# A nanobody against a Thermosynechococcus helix-turn-helix protein

A tryptophan stood out at this site, a broad aromatic ring on a helix, in a patch otherwise rich in glutamines and leucines. It belonged to our target, a helix-turn-helix domain-containing protein from an unclassified Thermosynechococcus, and the sequence may be just one domain of that protein. Every structure and binding effect here came from computation, and none was measured.

The target sequence was: MARPLVLTITESSEELQRRLQHETNARQQERLQMLYWLKQGLVHSCPQIAQLLHCNESSITRWLNAYRQGGLQQLLAVKTPPEPHPPNSDGTVAGTPTRPQRV

The starting binder, a nanobody of 121 residues, was: QVQLVESGGGLVQAGGSLRLSCAASGYTFSITDVGWFRQAPGKEREGVAAMLFEPNVTLYADSVKGRFTISRDKGKNTVYLQMDSLKPEDTATYYCAASKGRNVSGNFDQWGQGTQVTVSS

Structure prediction before any mutation:
């Protein structure tokens, strides 16, 4: 039996919902989605959250630790190092974003 | 555009059962997630059960696992909450909720008026 996840979330459900609706960064959306589902009382463990978000349990653990240490500000400041880009070629076409942004 | 109407609440003795229904009307094509929430006097509203559209999963609060079952009749635009082995602690106003569109999983931006469930000891 996995230990119960214990976390006190100080933001209201309304605040988390508002942030989630306006967030356009996919990594930030995942972190806010985690908190929102936890605030709603619908998720209960790191493996469950990882499965729902399609990410590693270690990422969930790291995010929860960041939130415990410094709240939402620290959670949203967790960065992934930039991936190296391949060298640009003259044939590279600057395009319109293919994903619709949420409103 | 979307309206949700709960029914099936009432007074029941501890150990009993109730089945809540939620009829959706209007532009129901846009409904994705569905769920049940509850609020007891003096407490914050809490999630009870949800069927999320993406990812396609069903979730329950720990306090109701094994006793409550959410289900959905796609053809009738109706969501149900079967509540068995009811306890006085389940006394609350129960709300049906739904998400419109796919913008946020678990957004739950559409709400019913609520139906009272009272469990006597």
């Amino acid at each position: 039996m996995a230990r119960p996840l214990v976390l006190t979330i100080t933001e209201s459900s309304e605040e988390l919902q508002r942030r989630l609706q306006h967030e356009t960064n996919a990594r930030q959306q995942e972190r806010l989605q985690m908190l929102y589902w936890l605030k709603q009382g619908l998720v209960h463990s790191c493996p469950q959250i990882a499965q729902l978000l399609h990410c590693n349990e270690s990422s969930i653990t790291r995010w929860l630790n960041a939130y415990r240490q410094g709240g939402l500000q620290q959670l949203l400041a967790v960065k992934t190092p930039p991936e190296p880009h391949p060298p640009n070629s003259d044939g590279t076409v600057a395009g319109t974003p293919t994903r619709p942004q949420r409103v | 555009q979307v309206q949700l109407v709960e029914s099936g609440g009432g007074l029941v003795q501890a150990g009993g059962s109730l089945r809540l229904s939620c009829a959706a009307s209007g532009y129901t094509f846009s409904i994705t997630d569905v769920g049940w929430f509850r609020q007891a006097p003096g407490k914050e509203r809490e999630g009870v059960a949800a069927m999320l559209f993406e990812p396609n999963v069903t979730l329950y609060a720990d306090s109701v696992k094994g006793r409550f079952t959410i289900s959905r009749d796609k053809g009738k635009n109706t969501v149900y909450l079967q509540m068995d082995s009811l306890k006085p602690e389940d006394t609350a106003t129960y709300y049906c909720a739904a998400s419109k569109g796919r913008n946020v999983s678990g957004n739950f931006d559409q709400w019913g008026q609520g139906t009272q469930v009272t469990v006597s000891s």

Residues were numbered sequentially along each chain, not by an antibody scheme. In the starting model, the binder's CDR2 lay against the target's Trp37, Leu42 and Leu52, CDR3 reached its Gln17, Leu20 and Gln33, and the framework met its Gln40 and His44. Each round changed the binder and was compared with the best design so far, the reference.

## The CDR2 and CDR3 contacts

Round 1 combined A50S, V104N and F108L, and ranked far lower than the start. The binder's Val104 had rested on the target's Leu20, while Ala50 and Phe108 only grazed the target. Asparagine may have suited that leucine poorly, but the variant had no reliable pose to check.

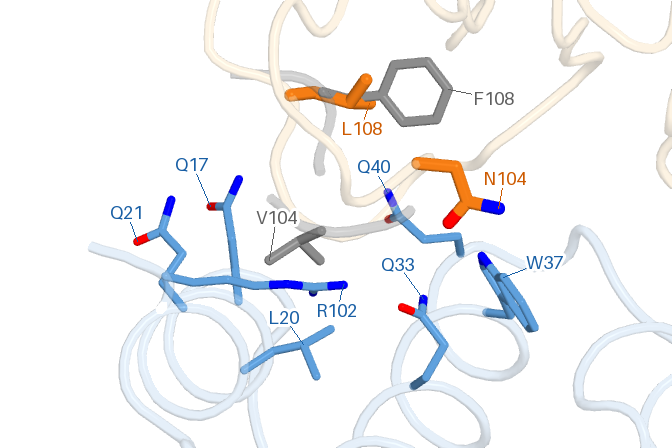
V104N and F108L are overlaid on the earlier pose near the target's Gln17, Leu20 and Trp37, with old side chains gray, new ones orange and target residues blue. Here and below, any dashes link polar atoms that lie close in one sampled model; the discussion ignores those that don't recur across predictions.

Round 2 brought P55V, V104W and S105F, and the ranking stayed about level. The new Trp104 lay on the target's Gln29 instead of Leu20, and Phe105 added packing on Trp37 while keeping the backbone hydrogen bond to Gln33. But Val55 only brushed the target's Leu52, the binder's own Leu52 left Trp37, and its Asp62 lost a hydrogen bond to the target's His44. Gains and losses apparently cancelled, and the reference stayed.

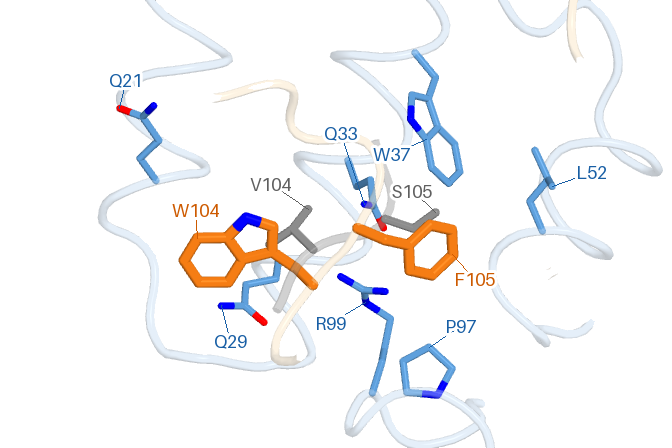
V104W and S105F are shown near the target's Gln29, Gln33 and Trp37, with the old binder overlaid on the new pose.

With L59Y, F108E and D109I, round 3 was strongly disfavored by the calculation. The binder's Leu59 had sat against the target's Leu42, a natural nonpolar pairing, and positions 108 and 109 had skimmed Gln17. No dependable pose emerged to show which change mattered.

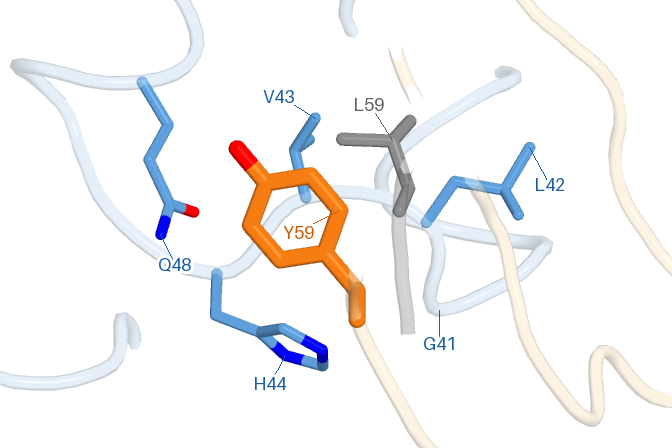
L59Y is shown beside the target's Leu42, Val43 and His44.

Round 4 tried V57P, G106D and D109I, and was predicted to bind far more weakly. Proline, which restricts the backbone, replaced a valine lying on the target's Leu52, and aspartate replaced a glycine at the edge of its Tyr36 and Trp37. The model could not place this variant with confidence.

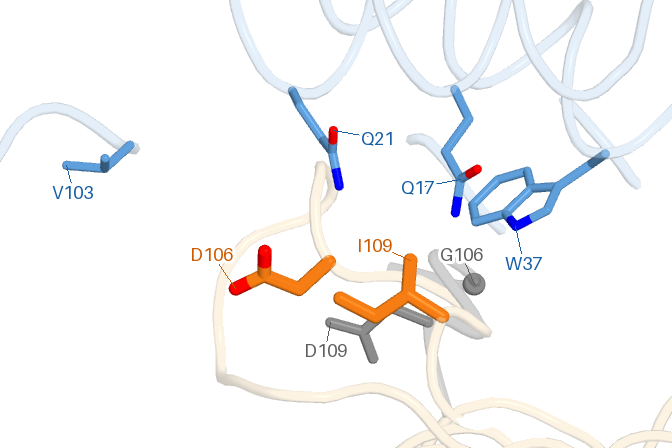
G106D and D109I are overlaid on the earlier pose near the target's Gln17, Gln21 and Trp37.

## Around the target's Trp37

In round 5, G106D alone ranked far lower, again without a trustworthy pose, so this change could have accounted for the previous result by itself. Glycine allows backbone shapes that other residues resist, and this version of CDR3 may have needed that freedom, or lacked room for a charged group near the target's Trp37.

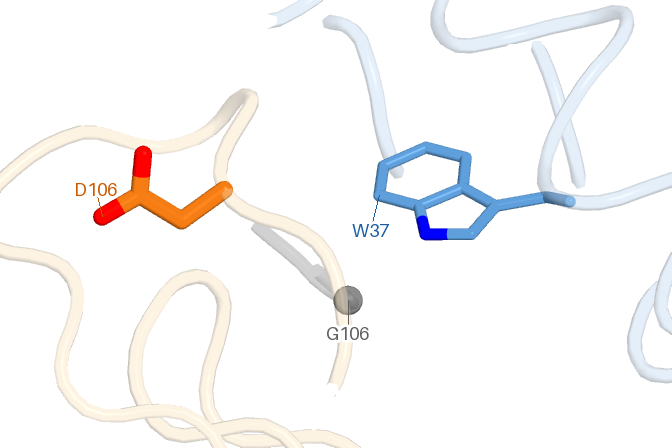
G106D is overlaid on the earlier pose beside the target's Trp37.

The calculation heavily disfavored round 6, which joined P55G, N103E and F108Y. The binder's Pro55 had leaned on the target's Leu52, Asn103 had no lasting partner, and Phe108 had just reached Gln17. With the new pose uncertain, the contacts offered no explanation.

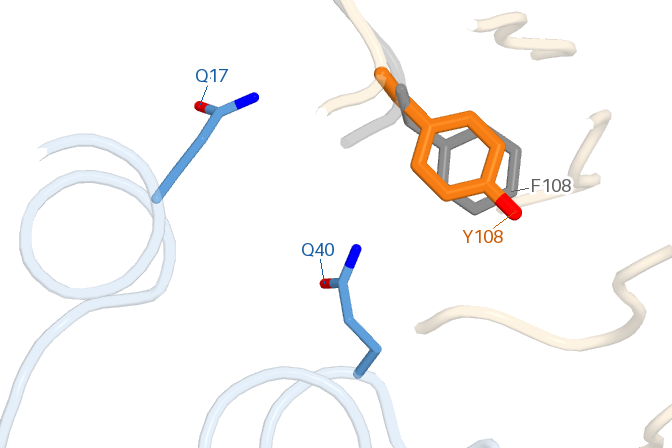
F108Y is overlaid on the earlier pose near the target's Gln17 and Gln40.

Round 7 paired D33W with S105G, ranked higher, and became the reference. In CDR1, Asp33 had made no stable contact, whereas the tryptophan lightly touched the target's Trp37. In CDR3, Gly105 kept the backbone hydrogen bond to the target's Gln33 and added one to Trp37. Meanwhile the binder's Leu52 came off Trp37, and its Pro55 and Val57 left the target's Leu52. Perhaps a ring suited this nonpolar neighborhood better than a charge, or glycine let the loop settle closer; the changes were not tested separately.

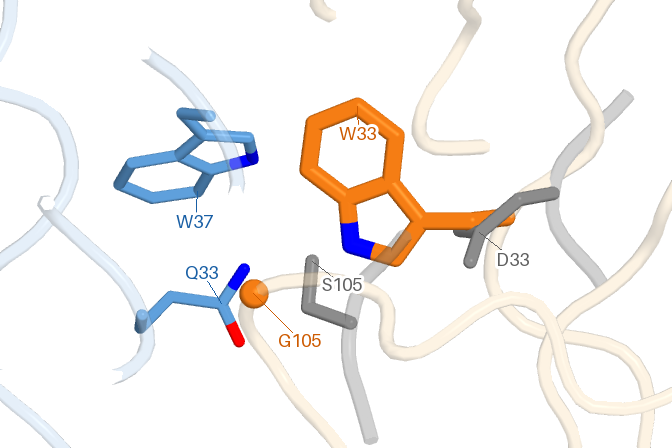
S105G and D33W are shown with the target's Gln33 and Trp37.

G106S and F108L, in round 8, were predicted to bind much more weakly than this new reference. There, the binder's Phe108 had packed on the target's Tyr36 and made a backbone hydrogen bond to Gln17; leucine merely grazed Gln17. Ser106 still hydrogen-bonded to the target's Gln33, but Gly105 lost its backbone bonds and Leu59 left the target's Leu42. New packing by the binder's Phe37 and Leu52 apparently could not compensate.

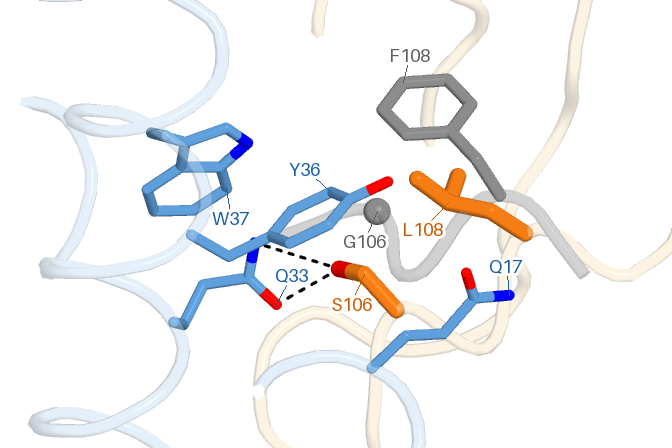
F108L and G106S are shown among the target's Gln17, Gln33, Tyr36 and Trp37.

Round 9 made the single change A50L, which ranked far lower and gave no credible pose. The binder's Ala50 had only just touched the target's Leu42. A larger nonpolar side chain might look like a way to fill that gap, but the result suggested there was little room.

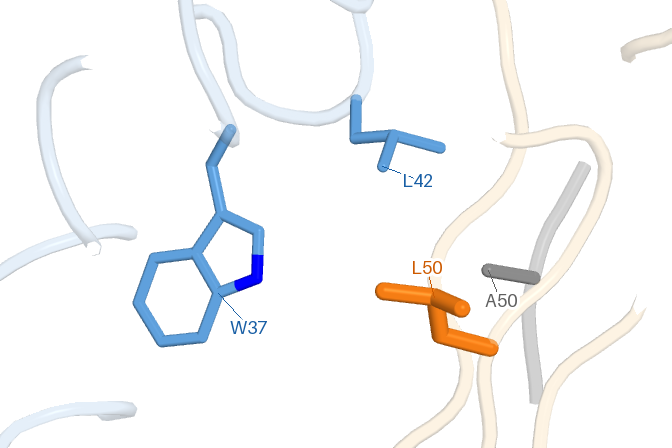
A50L is shown near the target's Trp37 and Leu42.

## Along the target's Gln17, Gln21 and Tyr36

Round 10, with F108Y and D109R, was strongly disfavored. It added a hydroxyl to the ring resting on the target's Tyr36 and reversed a charge at the fringe of Gln17 and Gln21. The pose was too uncertain to separate those effects.

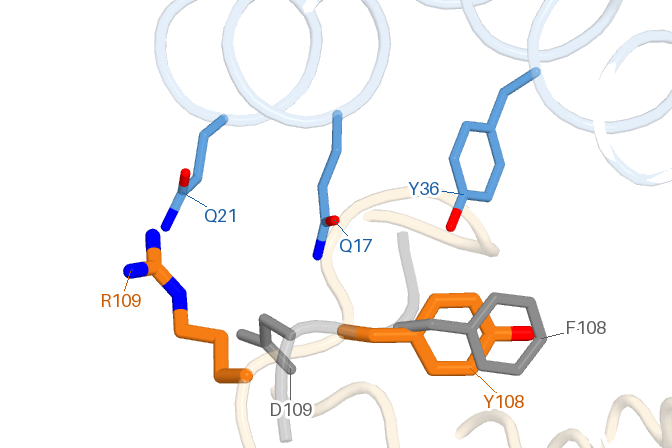
F108Y and D109R are shown near the target's Gln17, Gln21 and Tyr36.

For round 11 the change was N107I, and the design was predicted to bind more tightly, becoming the reference. The binder's Asn107 had touched the target's Leu20 and made a backbone hydrogen bond to Gln17. Isoleucine lost that bond but packed across Gln17, Leu20 and Gln21, while the backbone bond of the binder's Phe108 moved from Gln17 to Tyr36. Glutamine has a nonpolar stretch below its amide, so this polar-looking patch probably offered a good surface for a branched hydrocarbon.

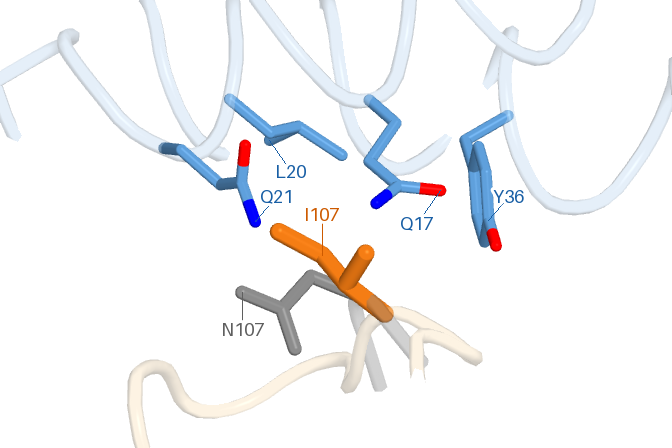
N107I is shown with the target's Gln17, Leu20, Gln21 and Tyr36.

Round 12 introduced W33V, L59A and F108V, and ranked much lower, with no reliable pose. In the reference, the binder's Trp33 covered the target's Trp37 and Leu52, Leu59 met Trp37, Leu42 and Val43, and Phe108 lay on Tyr36 and Trp37. Shrinking them together presumably stripped away much of the packing around the target's tryptophan.

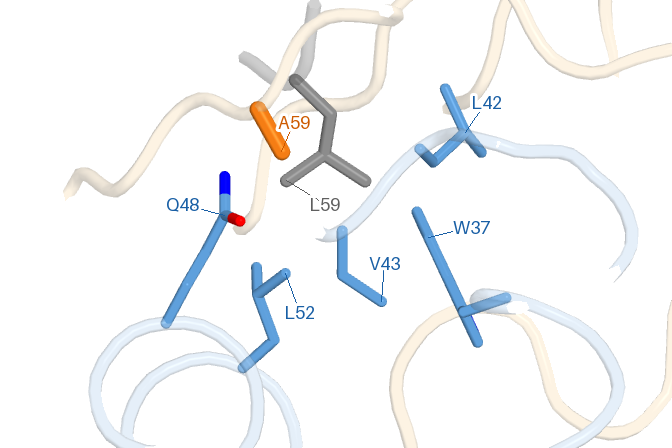
L59A is shown near the target's Trp37, Leu42 and Val43.

L59W, I107Y and D109H made up round 13, which the calculation also disfavored by a wide margin. Large rings replaced the binder's well-packed Leu59 and Ile107, and histidine replaced a peripheral aspartate. Crowding was plausible, but no convincing pose was available to show it.

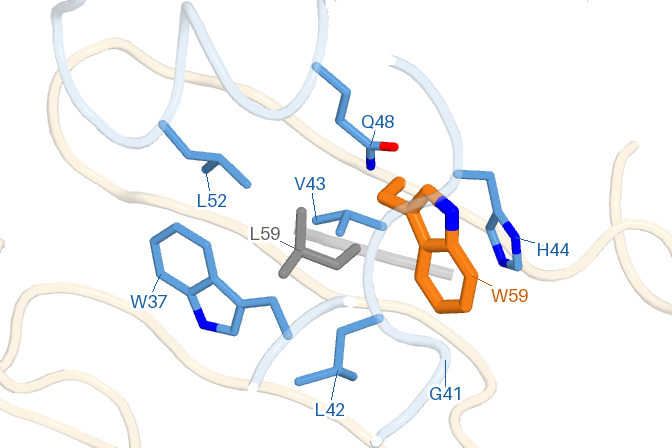
L59W is shown among the target's Trp37, Leu42, Val43 and His44.

## Beside the target's Gln33

Round 14 applied G106D to the current reference and ranked lower, though less severely than in round 5. Aspartate preserved the glycine's backbone hydrogen bond to the target's Gln33. The binder's Leu59 even gained contact with the target's Gln48, and Ile107 with Tyr36, so the contacts did not explain the drop.

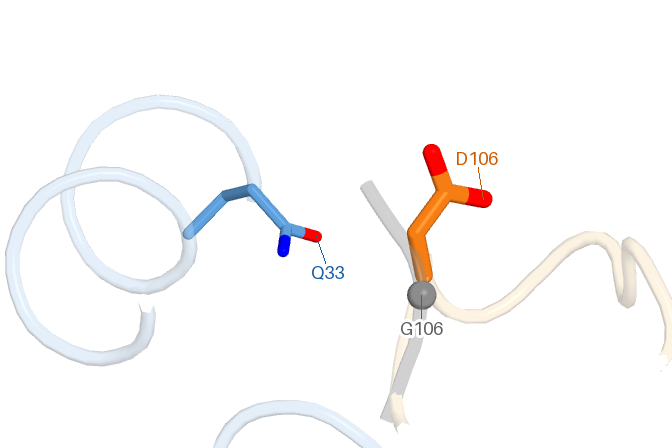
G106D is shown beside the target's Gln33.

Round 15 combined P55G, G105I and G106D, was favored by the calculation, and became the reference. Gly105 had by then only brushed the target's Gln33, whereas isoleucine packed on Leu20 and Gln29. Asp106 held the backbone bond to Gln33, and position 55 had no steady partner before or after. Since G106D alone had ranked lower, its companions evidently made the difference. The new packing pointed to Ile105, although P55G could have contributed.

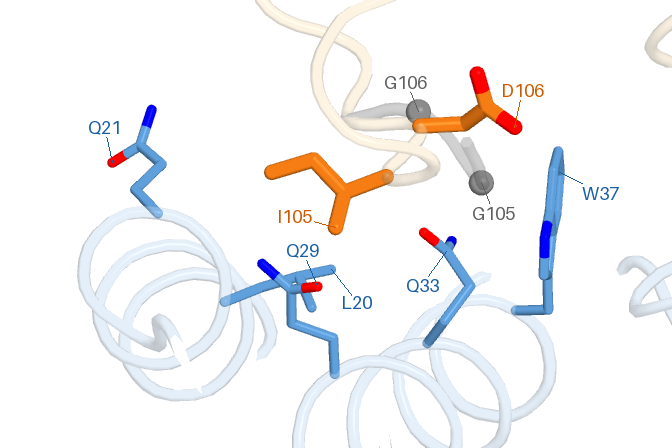
G105I and G106D are shown near the target's Leu20, Gln29 and Gln33.

The pair W33F and I107V, in round 16, was predicted to bind more weakly. The binder's Phe33 still met the target's Trp37 but no longer reached its Leu52. Val107 kept the isoleucine's partners with one carbon less. Either trim may have loosened the fit.

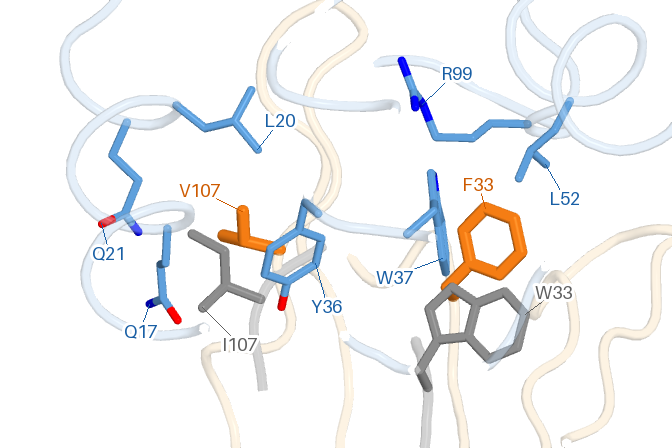
I107V and W33F are shown with the target's Leu20, Tyr36, Trp37 and Leu52.

In round 17, D106Y ranked lower than the reference. Tyrosine retained the backbone hydrogen bond to the target's Gln33 and added packing on Gln33 and Trp37. The extra contact brought no predicted benefit, for reasons the contacts did not reveal.

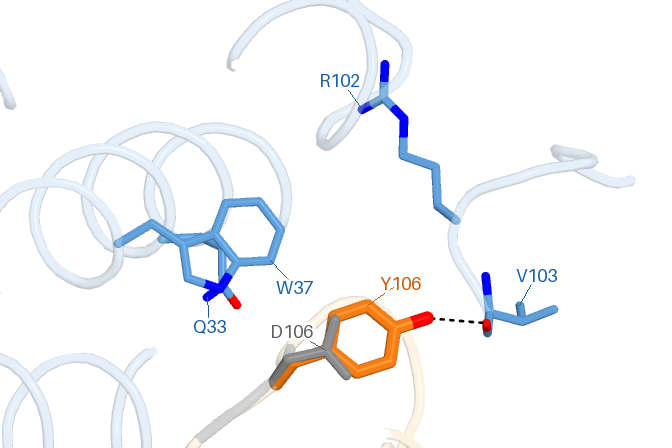
D106Y is shown near the target's Gln33 and Trp37.

## The whole interface

The best design came from round 15 and carried D33W, P55G, S105I, G106D and N107I relative to the start. It ranked far higher than that start, with a confidently predicted interface.

Its sequence was: QVQLVESGGGLVQAGGSLRLSCAASGYTFSITWVGWFRQAPGKEREGVAAMLFEGNVTLYADSVKGRFTISRDKGKNTVYLQMDSLKPEDTATYYCAASKGRNVIDIFDQWGQGTQVTVSS

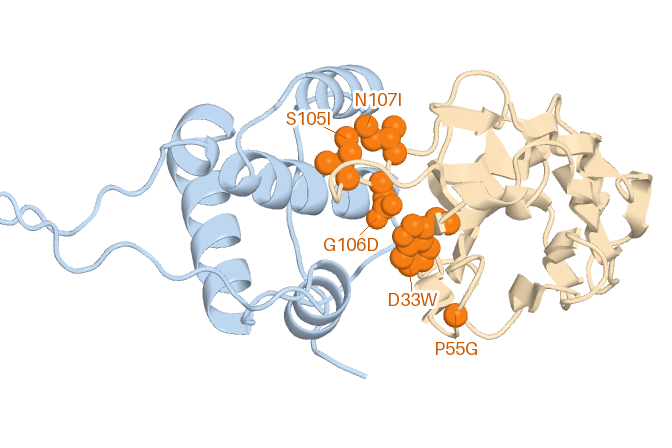
The whole final complex is shown with the target pale blue, the binder pale orange and the side chains that differ from the start as orange spheres.

So what did this target want? The predictions favored nonpolar side chains around its Trp37: a large ring at binder position 33 that also reached the target's Leu52, leucine at 59 against its Leu42 and Val43, and phenylalanine at 108 beside its Tyr36. The case for keeping the last two rested on contacts and combined changes. The favored design also had isoleucines at 105 and 107, covering the target's Leu20 and neighboring glutamines, with the cleanest evidence at 107.

Backbone hydrogen bonds completed the modelled interface, running from the binder's Gly47, Tyr60, Asp106 and Phe108 to the target's Gln40, His44, Gln33 and Tyr36, respectively. The framework's Phe37 and Asp62 added packing on the target's Gln40 and His44.

The predictions argued against leucine at binder position 50, against shrinking several packing residues at once, and against tyrosine at 106. Aspartate at 106 was disfavored on its own and was carried forward only alongside Ile105 and Gly55, so that position was best judged together with the rest of the binder.